# Reshaping a minibinder against a YaaR family protein

The target is a YaaR family protein from Oceanobacillus, possibly just one domain of it.

Target sequence: MKISSDIAAPRDGNLQRSPQSNSVSSFQNLVHSQSEQLKTQEFTQMVKQIAEQGNKLSRYRSFRELVKFKRMVKGFLEKATSEGYLLEKKHSFGMQGSRQLSTIKVIDEKIAQLAENVMDEEKKTLDILGLIGEIKGLLVNMYT

Starting binder, 69 residues: SEELIKEIIRLAKKAEKLFKILAKKFDEVANSEPPENEDEVIDMMERILPVYRKTMRRLRKVIKELERQ

Computed backbone of the complex, before any changes:
Amino acid sequence: MKISSDIAAPRDGNLQRSPQSNSVSSFQNLVHSQSEQLKTQEFTQMVKQIAEQGNKLSRYRSFRELVKFKRMVKGFLEKATSEGYLLEKKHSFGMQGSRQLSTIKVIDEKIAQLAENVMDEEKKTLDILGLIGEIKGLLVNMYT
Amino acid sequence: SEELIKEIIRLAKKAEKLFKILAKKFDEVANSEPPENEDEVIDMMERILPVYRKTMRRLRKVIKELERQ
């Protein structure tokens, strides 16, 4: 083995691969991952409560339960957009702000349809539950 | 029949007016900052709803009667 070959090994610039440099980046990624997991758990609980309110709405079919349901959905959307959570969550793999706005528009349209179905005596409980399920799926898609 | 068509138009206009009132009130109370009189507005909506539903039932009945002629 040539001595010059062994001396050339330090010229690889392995200082950039030092465990200390990687450890700082890995720690910052771990902190971000734990923060994202806690936010995801918070949104999951909000969706669970929205789904429970949706079940009450399907049973009672009153404006009082409908107002509660819409207010809970709007509270979810305000929290998600005001905290920037969804943009931060999605920036690593292609979610665009325009897709988020389009999803919010679809949710608003489905809430309007839900109100119409609650007012329409000929709509059945399954029709109302179907719309609630569609809204739930859209909310889940916003943070997963 | 001309009389049935006139009744359909009358009932449809009434149903549309009631629907617009309910939709507007729903948007007002379902805000993130609800009005202090929220309960009164919801109670009014709950009183209007059966009038709307009765109007729609009558509208459907008159349409069916026209279809039989």

All structures and binding effects described here were computed, and nothing was measured.

## The faces and edges of the two binder helices

The first mutant was V29I/E38A/R57I. In helix 1, V29 lay against the target's V67, with a backbone hydrogen bond to R71. In helix 2, E38 and R57 formed salt bridges with the target's R71 and E121. The set seemed to hurt predicted binding. I29 kept the valine's contacts, but A38 and I57 only grazed their partners, making the lost charge pairs the likelier cause.

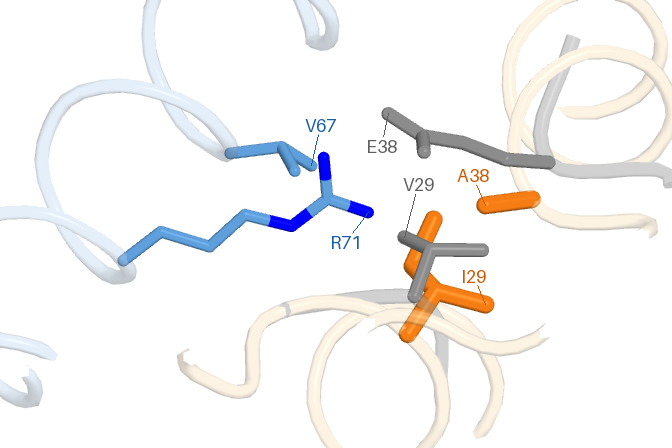
V29I and E38A near the target's V67 and R71, with old side chains in gray, new ones in orange and target residues in blue. Dashes in these pictures mark polar contacts in a single prediction; the text goes by what most predictions agree on, which may be fewer bonds.

N31L/R53I/R60K changed a loop residue that brushed the target's R71 and two helix 2 arginines. R53 hydrogen-bonded to the backbone of the target's V118 and M119 and rested on E121, while R60 paired with D120 and E122. Predicted binding was much lower. L31 gained a backbone hydrogen bond to R71 and K60 held on to E122 alone. I53 still touched E121, but its side chain cannot donate hydrogen bonds, which may explain part of the drop.

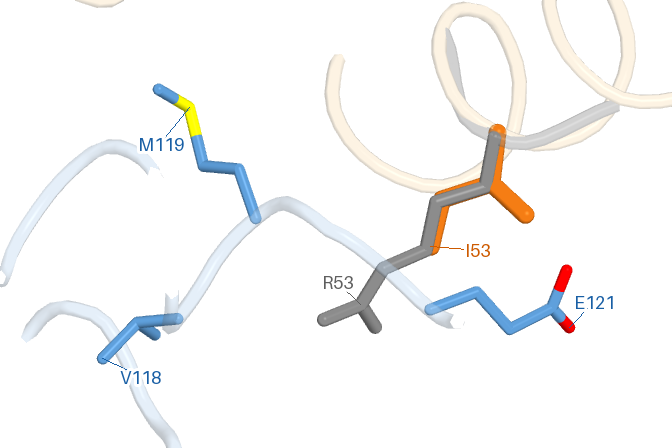
R53I beside the target's V118, M119 and E121.

D43W/E46V/R60Y replaced three charged residues in helix 2. D43 paired with the target's R64, E46 lay against F63 and hydrogen-bonded to its backbone, and R60 paired with D120 and E122. Judging by the prediction, this probably impaired binding. W43 found no stable partner, and V46 and Y60 made only glancing contact. The new side chains apparently offered little packing in return for the polar bonds they removed.

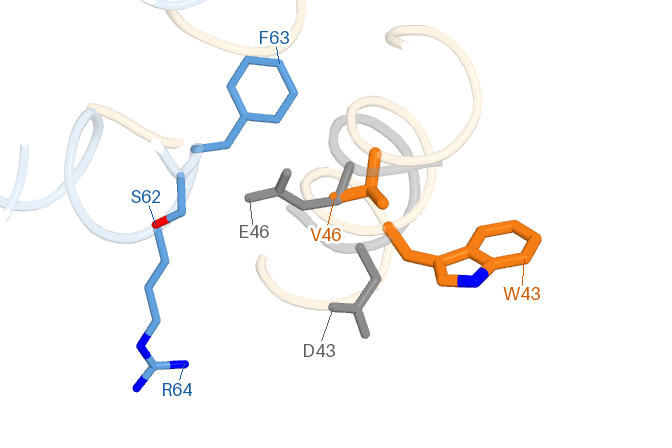
E46V and D43W near the target's S62, F63 and R64.

M45I altered a helix 2 residue that sat against the target's F63. This substitution in the binder weakened computed binding. I45 still touched F63 and the binder's F26 now did too, but L22 lost that ring, D43 its salt bridge to R64, and E46 its backbone hydrogen bond. A stiff, beta-branched isoleucine may have displaced neighbors that the flexible methionine accommodated.

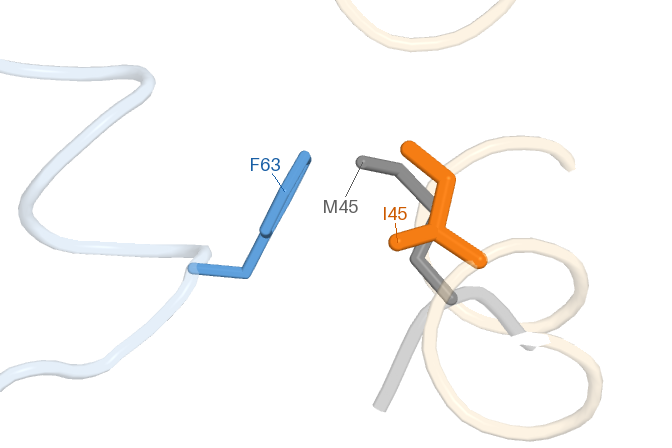
M45I against the target's F63.

V29Y enlarged the helix 1 valine that contacted the target's V67 and R71. When it was modeled, the complex was stabilized, and this mutant became the parent. Y29 stayed on V67 but lost the backbone hydrogen bond to R71. Elsewhere, F26 reached the target's F63 and R53 gained a hydrogen bond to the backbone of R61, while L49 left F63 and R60 lost its salt bridge to E122. The ring may have reseated the binder favorably, though these mixed changes offered no clear explanation.

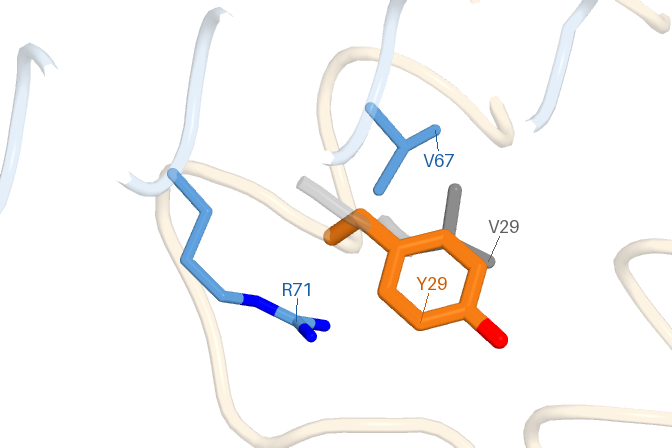
V29Y with the target's V67 and R71.

## The patch around the target's F63, R64 and V67

F26L/N31S/D39N came next. F26 covered the target's F63, L66, V67, K70, I111 and A115, N31 in the loop grazed K74, and D39 formed a salt bridge with R64. The combination seemed to help predicted binding and was carried forward as the parent.

L26 gave up I111 and A115 but kept the rest, S31 scarcely touched R71, and N39 hydrogen-bonded to R64. Y29 traded V67 for a backbone hydrogen bond to R71, R53 settled against M119, and R57 stopped packing against E121. A smaller residue at 26 may have let the helix sit more comfortably, but the three substitutions were not separated here.

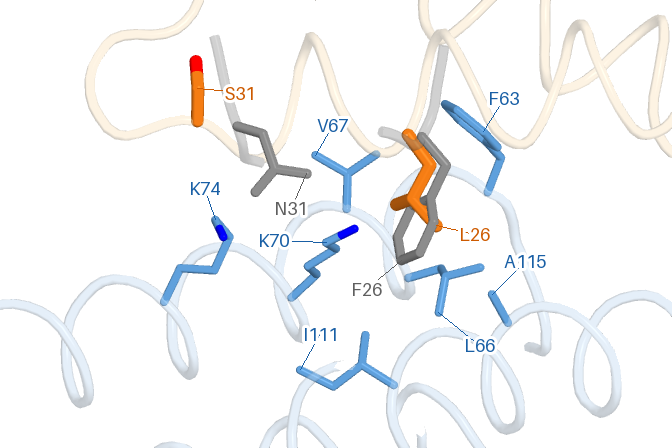
F26L and N31S with the target's F63, L66, V67, K70, K74, I111 and A115.

N39D reversed one of those substitutions, at the asparagine that hydrogen-bonded to the target's R64. Predicted binding held steady, so the parent kept N39. Aspartate restored the salt bridge to no evident benefit. Either polar partner seemed to serve, which pointed to F26L, N31S or both as the source of the previous gain.

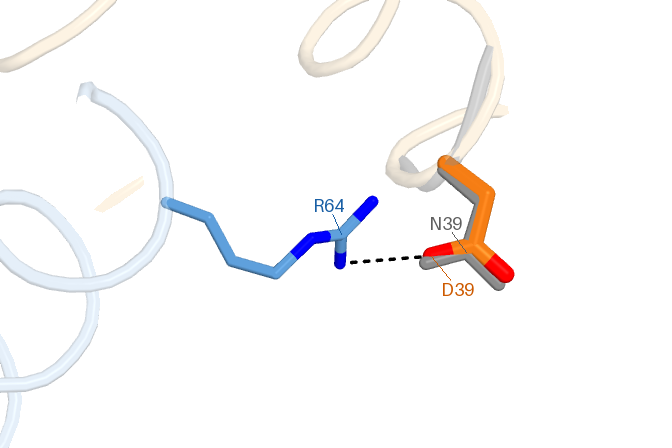
N39D facing the target's R64.

S32K/I42E/R53K changed a loop serine that skimmed the target's E78, an isoleucine lying on F63 and R64, and the arginine bonded to the backbone of R61, V118 and M119. By the prediction, it probably impaired binding severely. K32 only brushed R71, and K53 lost the backbone bonds. E42 paired with R64 but left F63, as did L22, while E38 switched from R71 to R64 and N39 lost its bond there. Lysine's failure to replace arginine's branched hydrogen-bonding group could have mattered, as could the lost cover over F63.

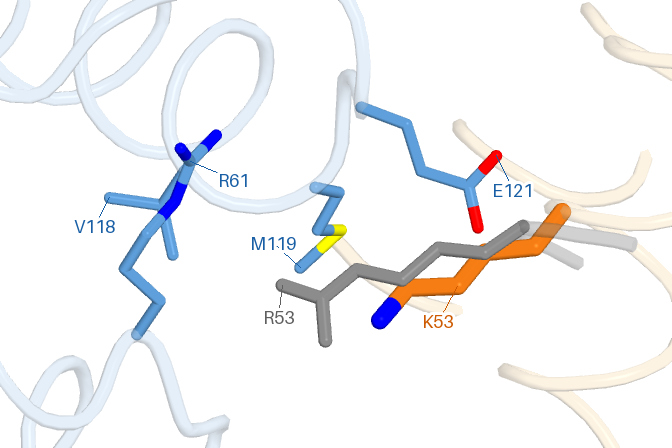
R53K near the target's R61, V118, M119 and E121.

L26Y put a ring back where leucine touched the target's F63, L66, V67 and K70. In the model, this binder substitution weakened binding. Y26 kept those contacts, reached I111 and A115, and even hydrogen-bonded to the backbone of I111, so the contacts alone did not explain the result. Together with the F26L mutant, it suggested that an aromatic ring fit less comfortably here than leucine.

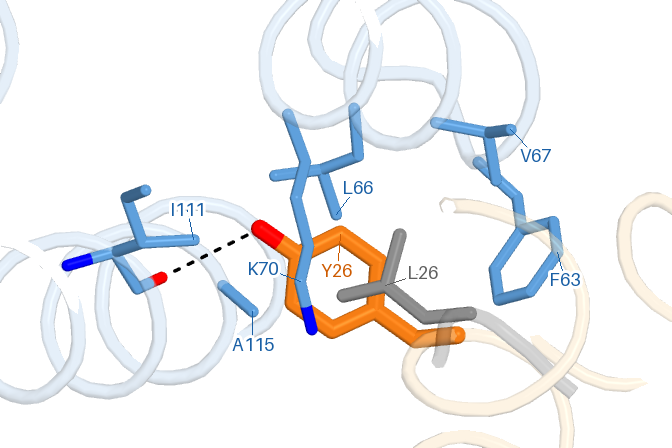
L26Y among the target's F63, L66, V67, K70, I111 and A115.

A30E/E46N/R57F affected both helices. A30 sat against the target's K70 and R71, E46 lay on S62 and F63 while bonding to the backbone of F63 and R64, and R57 paired with E121. When modeled, the complex was strongly destabilized. No reliable binding arrangement emerged, so new contacts could not be read. Crowding at 30 and the loss of charged partners at 46 and 57 were all possible causes.

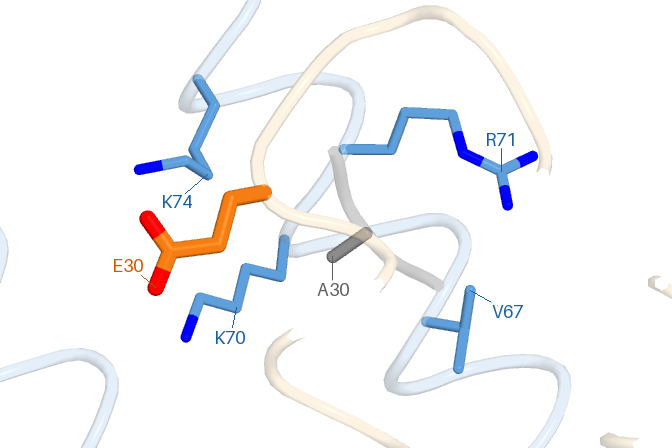
A30E near the target's V67, K70, R71 and K74, with the mutant overlaid on the parent's pose.

## Around the target's M119 and the neighboring loops

L22K changed the helix 1 leucine that touched both F63 and M119 of the target. It seemed to hurt predicted binding badly. K22 made no lasting contact, F19 came away from the target's E116 and M119, and L26 left L66. R60 regained its salt bridge to E122, but a charge between two nonpolar target side chains probably cost far more.

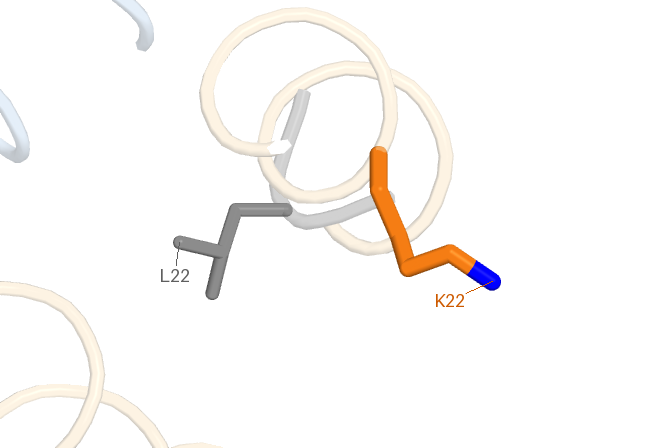
L22K with the parent overlaid on the new pose, where no target residue is near enough to draw.

L22E/E38Q/R60Q changed the same leucine, along with E38 and R60, which formed salt bridges to the target's R71 and D120. Predicted binding was far lower, and the binder could not be placed with confidence. The result fit the idea that position 22 rejects either charge, although the neutralized salt bridge partners may have contributed.

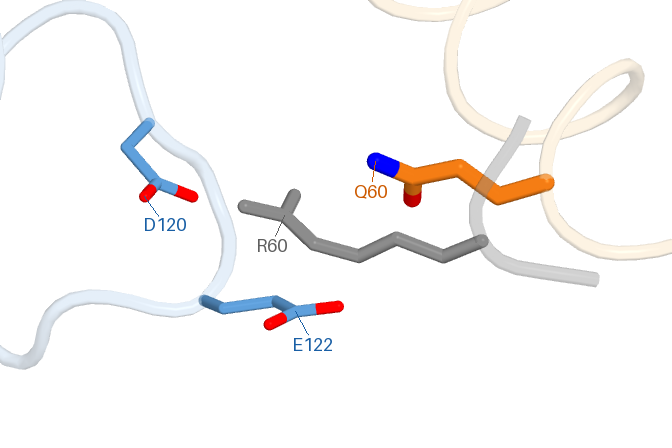
R60Q beside the target's D120 and E122.

A30W/E46G/R53Y replaced the alanine against the target's K70 and R71, the glutamate bonded to the backbone of F63 and R64, and the arginine bonded to that of R61, V118 and M119. The prediction was that this probably impaired binding by a wide margin. W30 spread over K70, V73 and K74, while L26 lost its packing against V67 and K70. G46 hardly reached F63, and Y53 kept a hydrogen bond only to V118. The extra aromatic surface apparently did not make up for the lost backbone bonds, and glycine may also have loosened helix 2.

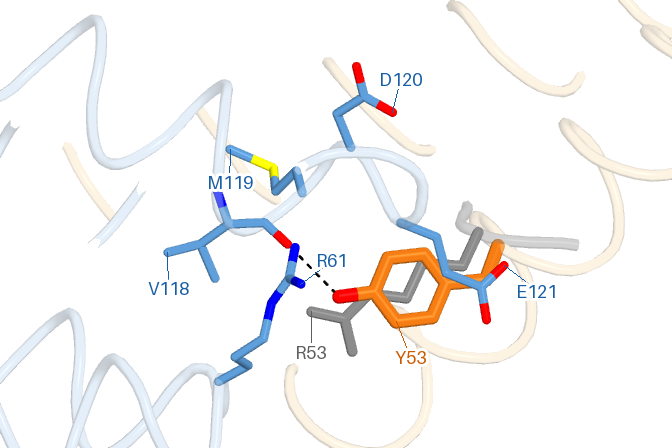
R53Y with the target's R61, V118, M119, D120 and E121.

K6G/A23M/E46D combined two helix 1 positions that had no stable target contact with the glutamate lying on the target's S62 and F63. These binder substitutions left computed binding as it was, and none was kept. G6 stayed out of the interface, M23 reached the target's A112 and A115, and D46 preserved the glutamate's contacts, including the backbone bonds. The added packing brought no net benefit in this combination.

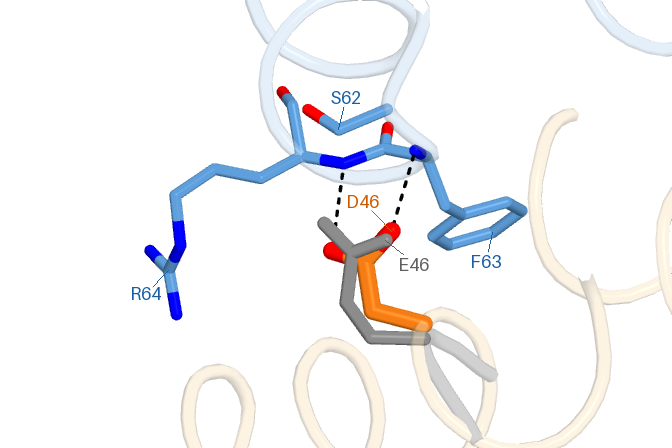
E46D next to the target's S62, F63 and R64.

F19Y/L22I/R53L changed three residues that touched the target's M119. F19 also contacted E116, L22 contacted F63, and R53 made its backbone hydrogen bonds. When this mutant was modeled, the complex was destabilized. Y19 and I22 kept their predecessors' contacts, whereas L53 rested on M119 and E121 without hydrogen bonding. Y52 also left M119, and E46 left S62. The missing arginine was again a reasonable suspect, though not an isolated one.

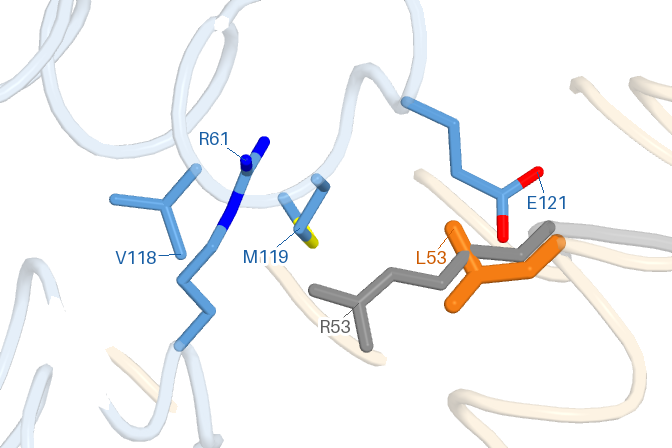
R53L near the target's R61, V118, M119 and E121.

## Along the rim of the interface

E46D, now on its own, shortened the acid that bonded to the backbone of the target's F63 and R64. It seemed not to matter for predicted binding, and E46 stayed. Aspartate made the same contacts, suggesting that the carboxylate counted for more than the length of the side chain.

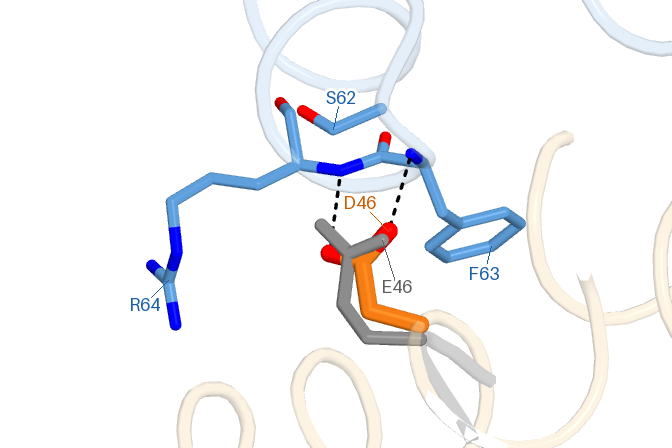
E46D with the target's S62, F63 and R64.

D27E lengthened the helix 1 acid paired with the target's K70. Predicted binding was about the same, so the parent was retained. E27 reached K74 as well as K70, but an extra salt bridge to a flexible lysine often adds little when water competes for both charges.

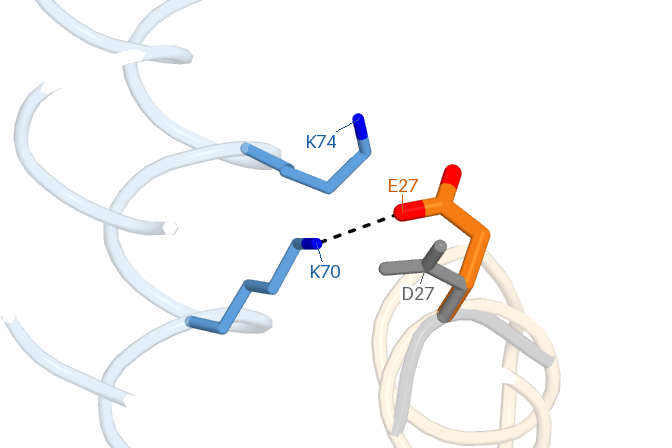
D27E facing the target's K70 and K74.

F19S removed the helix 1 ring that lay on the target's E116 and M119. Going by the prediction, it probably made no difference to binding, and it was not adopted. S19 had no consistent contact with the target. F19 therefore seemed dispensable, perhaps because L22 and helix 2 also covered M119.

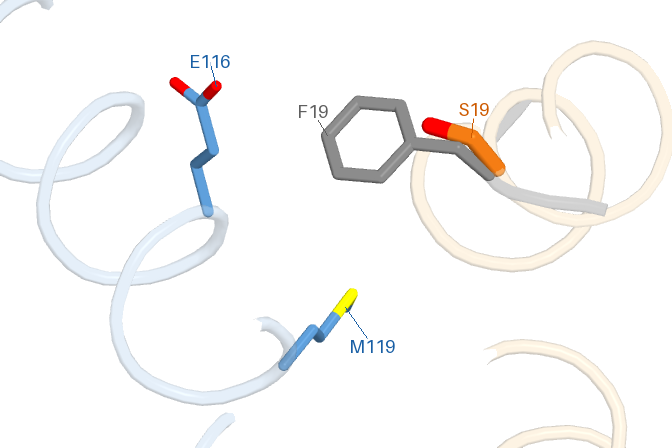
F19S near the target's E116 and M119.

E46K reversed the charge of the residue lying on the target's S62 and F63 and bonded to the backbone of F63 and R64. This binder substitution greatly weakened predicted binding. K46 had no stable partner, and the binder adopted a different pose. Those backbone groups sit at the start of a target helix, where free NH groups favor an acid. Lysine cannot accept their hydrogen bonds and may also have been repelled by the target's R64.

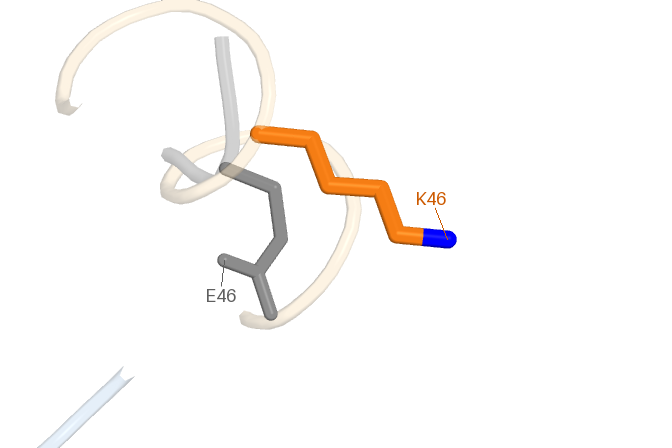
E46K with the parent overlaid on the new pose, where no target residue lies close enough to show.

## What this target wants from a binder

The best design overall carried F26L/V29Y/N31S/D39N. It was predicted to bind far better than the starting binder, with a confidently modeled interface.

Final sequence: SEELIKEIIRLAKKAEKLFKILAKKLDEYASSEPPENENEVIDMMERILPVYRKTMRRLRKVIKELERQ

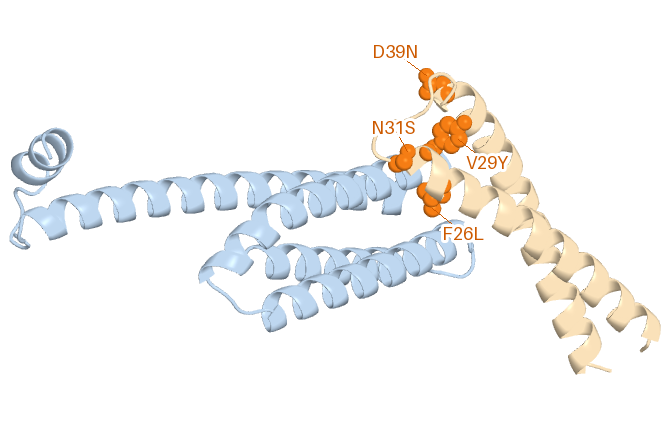
The final complex, with the target in pale blue, the binder in pale orange and side chains that differ from the start as orange spheres.

The predictions favored a well-fitted nonpolar center over the target's F63, L66, V67 and M119, supplied by the binder's L22, L26, I42, M45, L49 and Y52. Single substitutions supported leucine over lysine at 22, leucine over tyrosine at 26, methionine over isoleucine at 45, and tyrosine over valine at nearby 29.

Around that center, they favored side chains that bond to the target's backbone. Position 46 needed an acid, with glutamate and aspartate doing equally well. Arginine looked best at 53, since every mutant that replaced it fared worse, though always with other substitutions present. The same caveat applied to keeping a small A30 and the salt bridges from E38, D43, R57 and R60 to the target's R71, R64, E121 and D120, respectively.

Positions 19, 27 and 39 tolerated the single substitutions tried. The predictions argued against a charge at 22, a positive residue at 46, and trading polar bonds for nonpolar bulk. Extra contacts alone, as with Y26 or E27, did not improve predicted binding.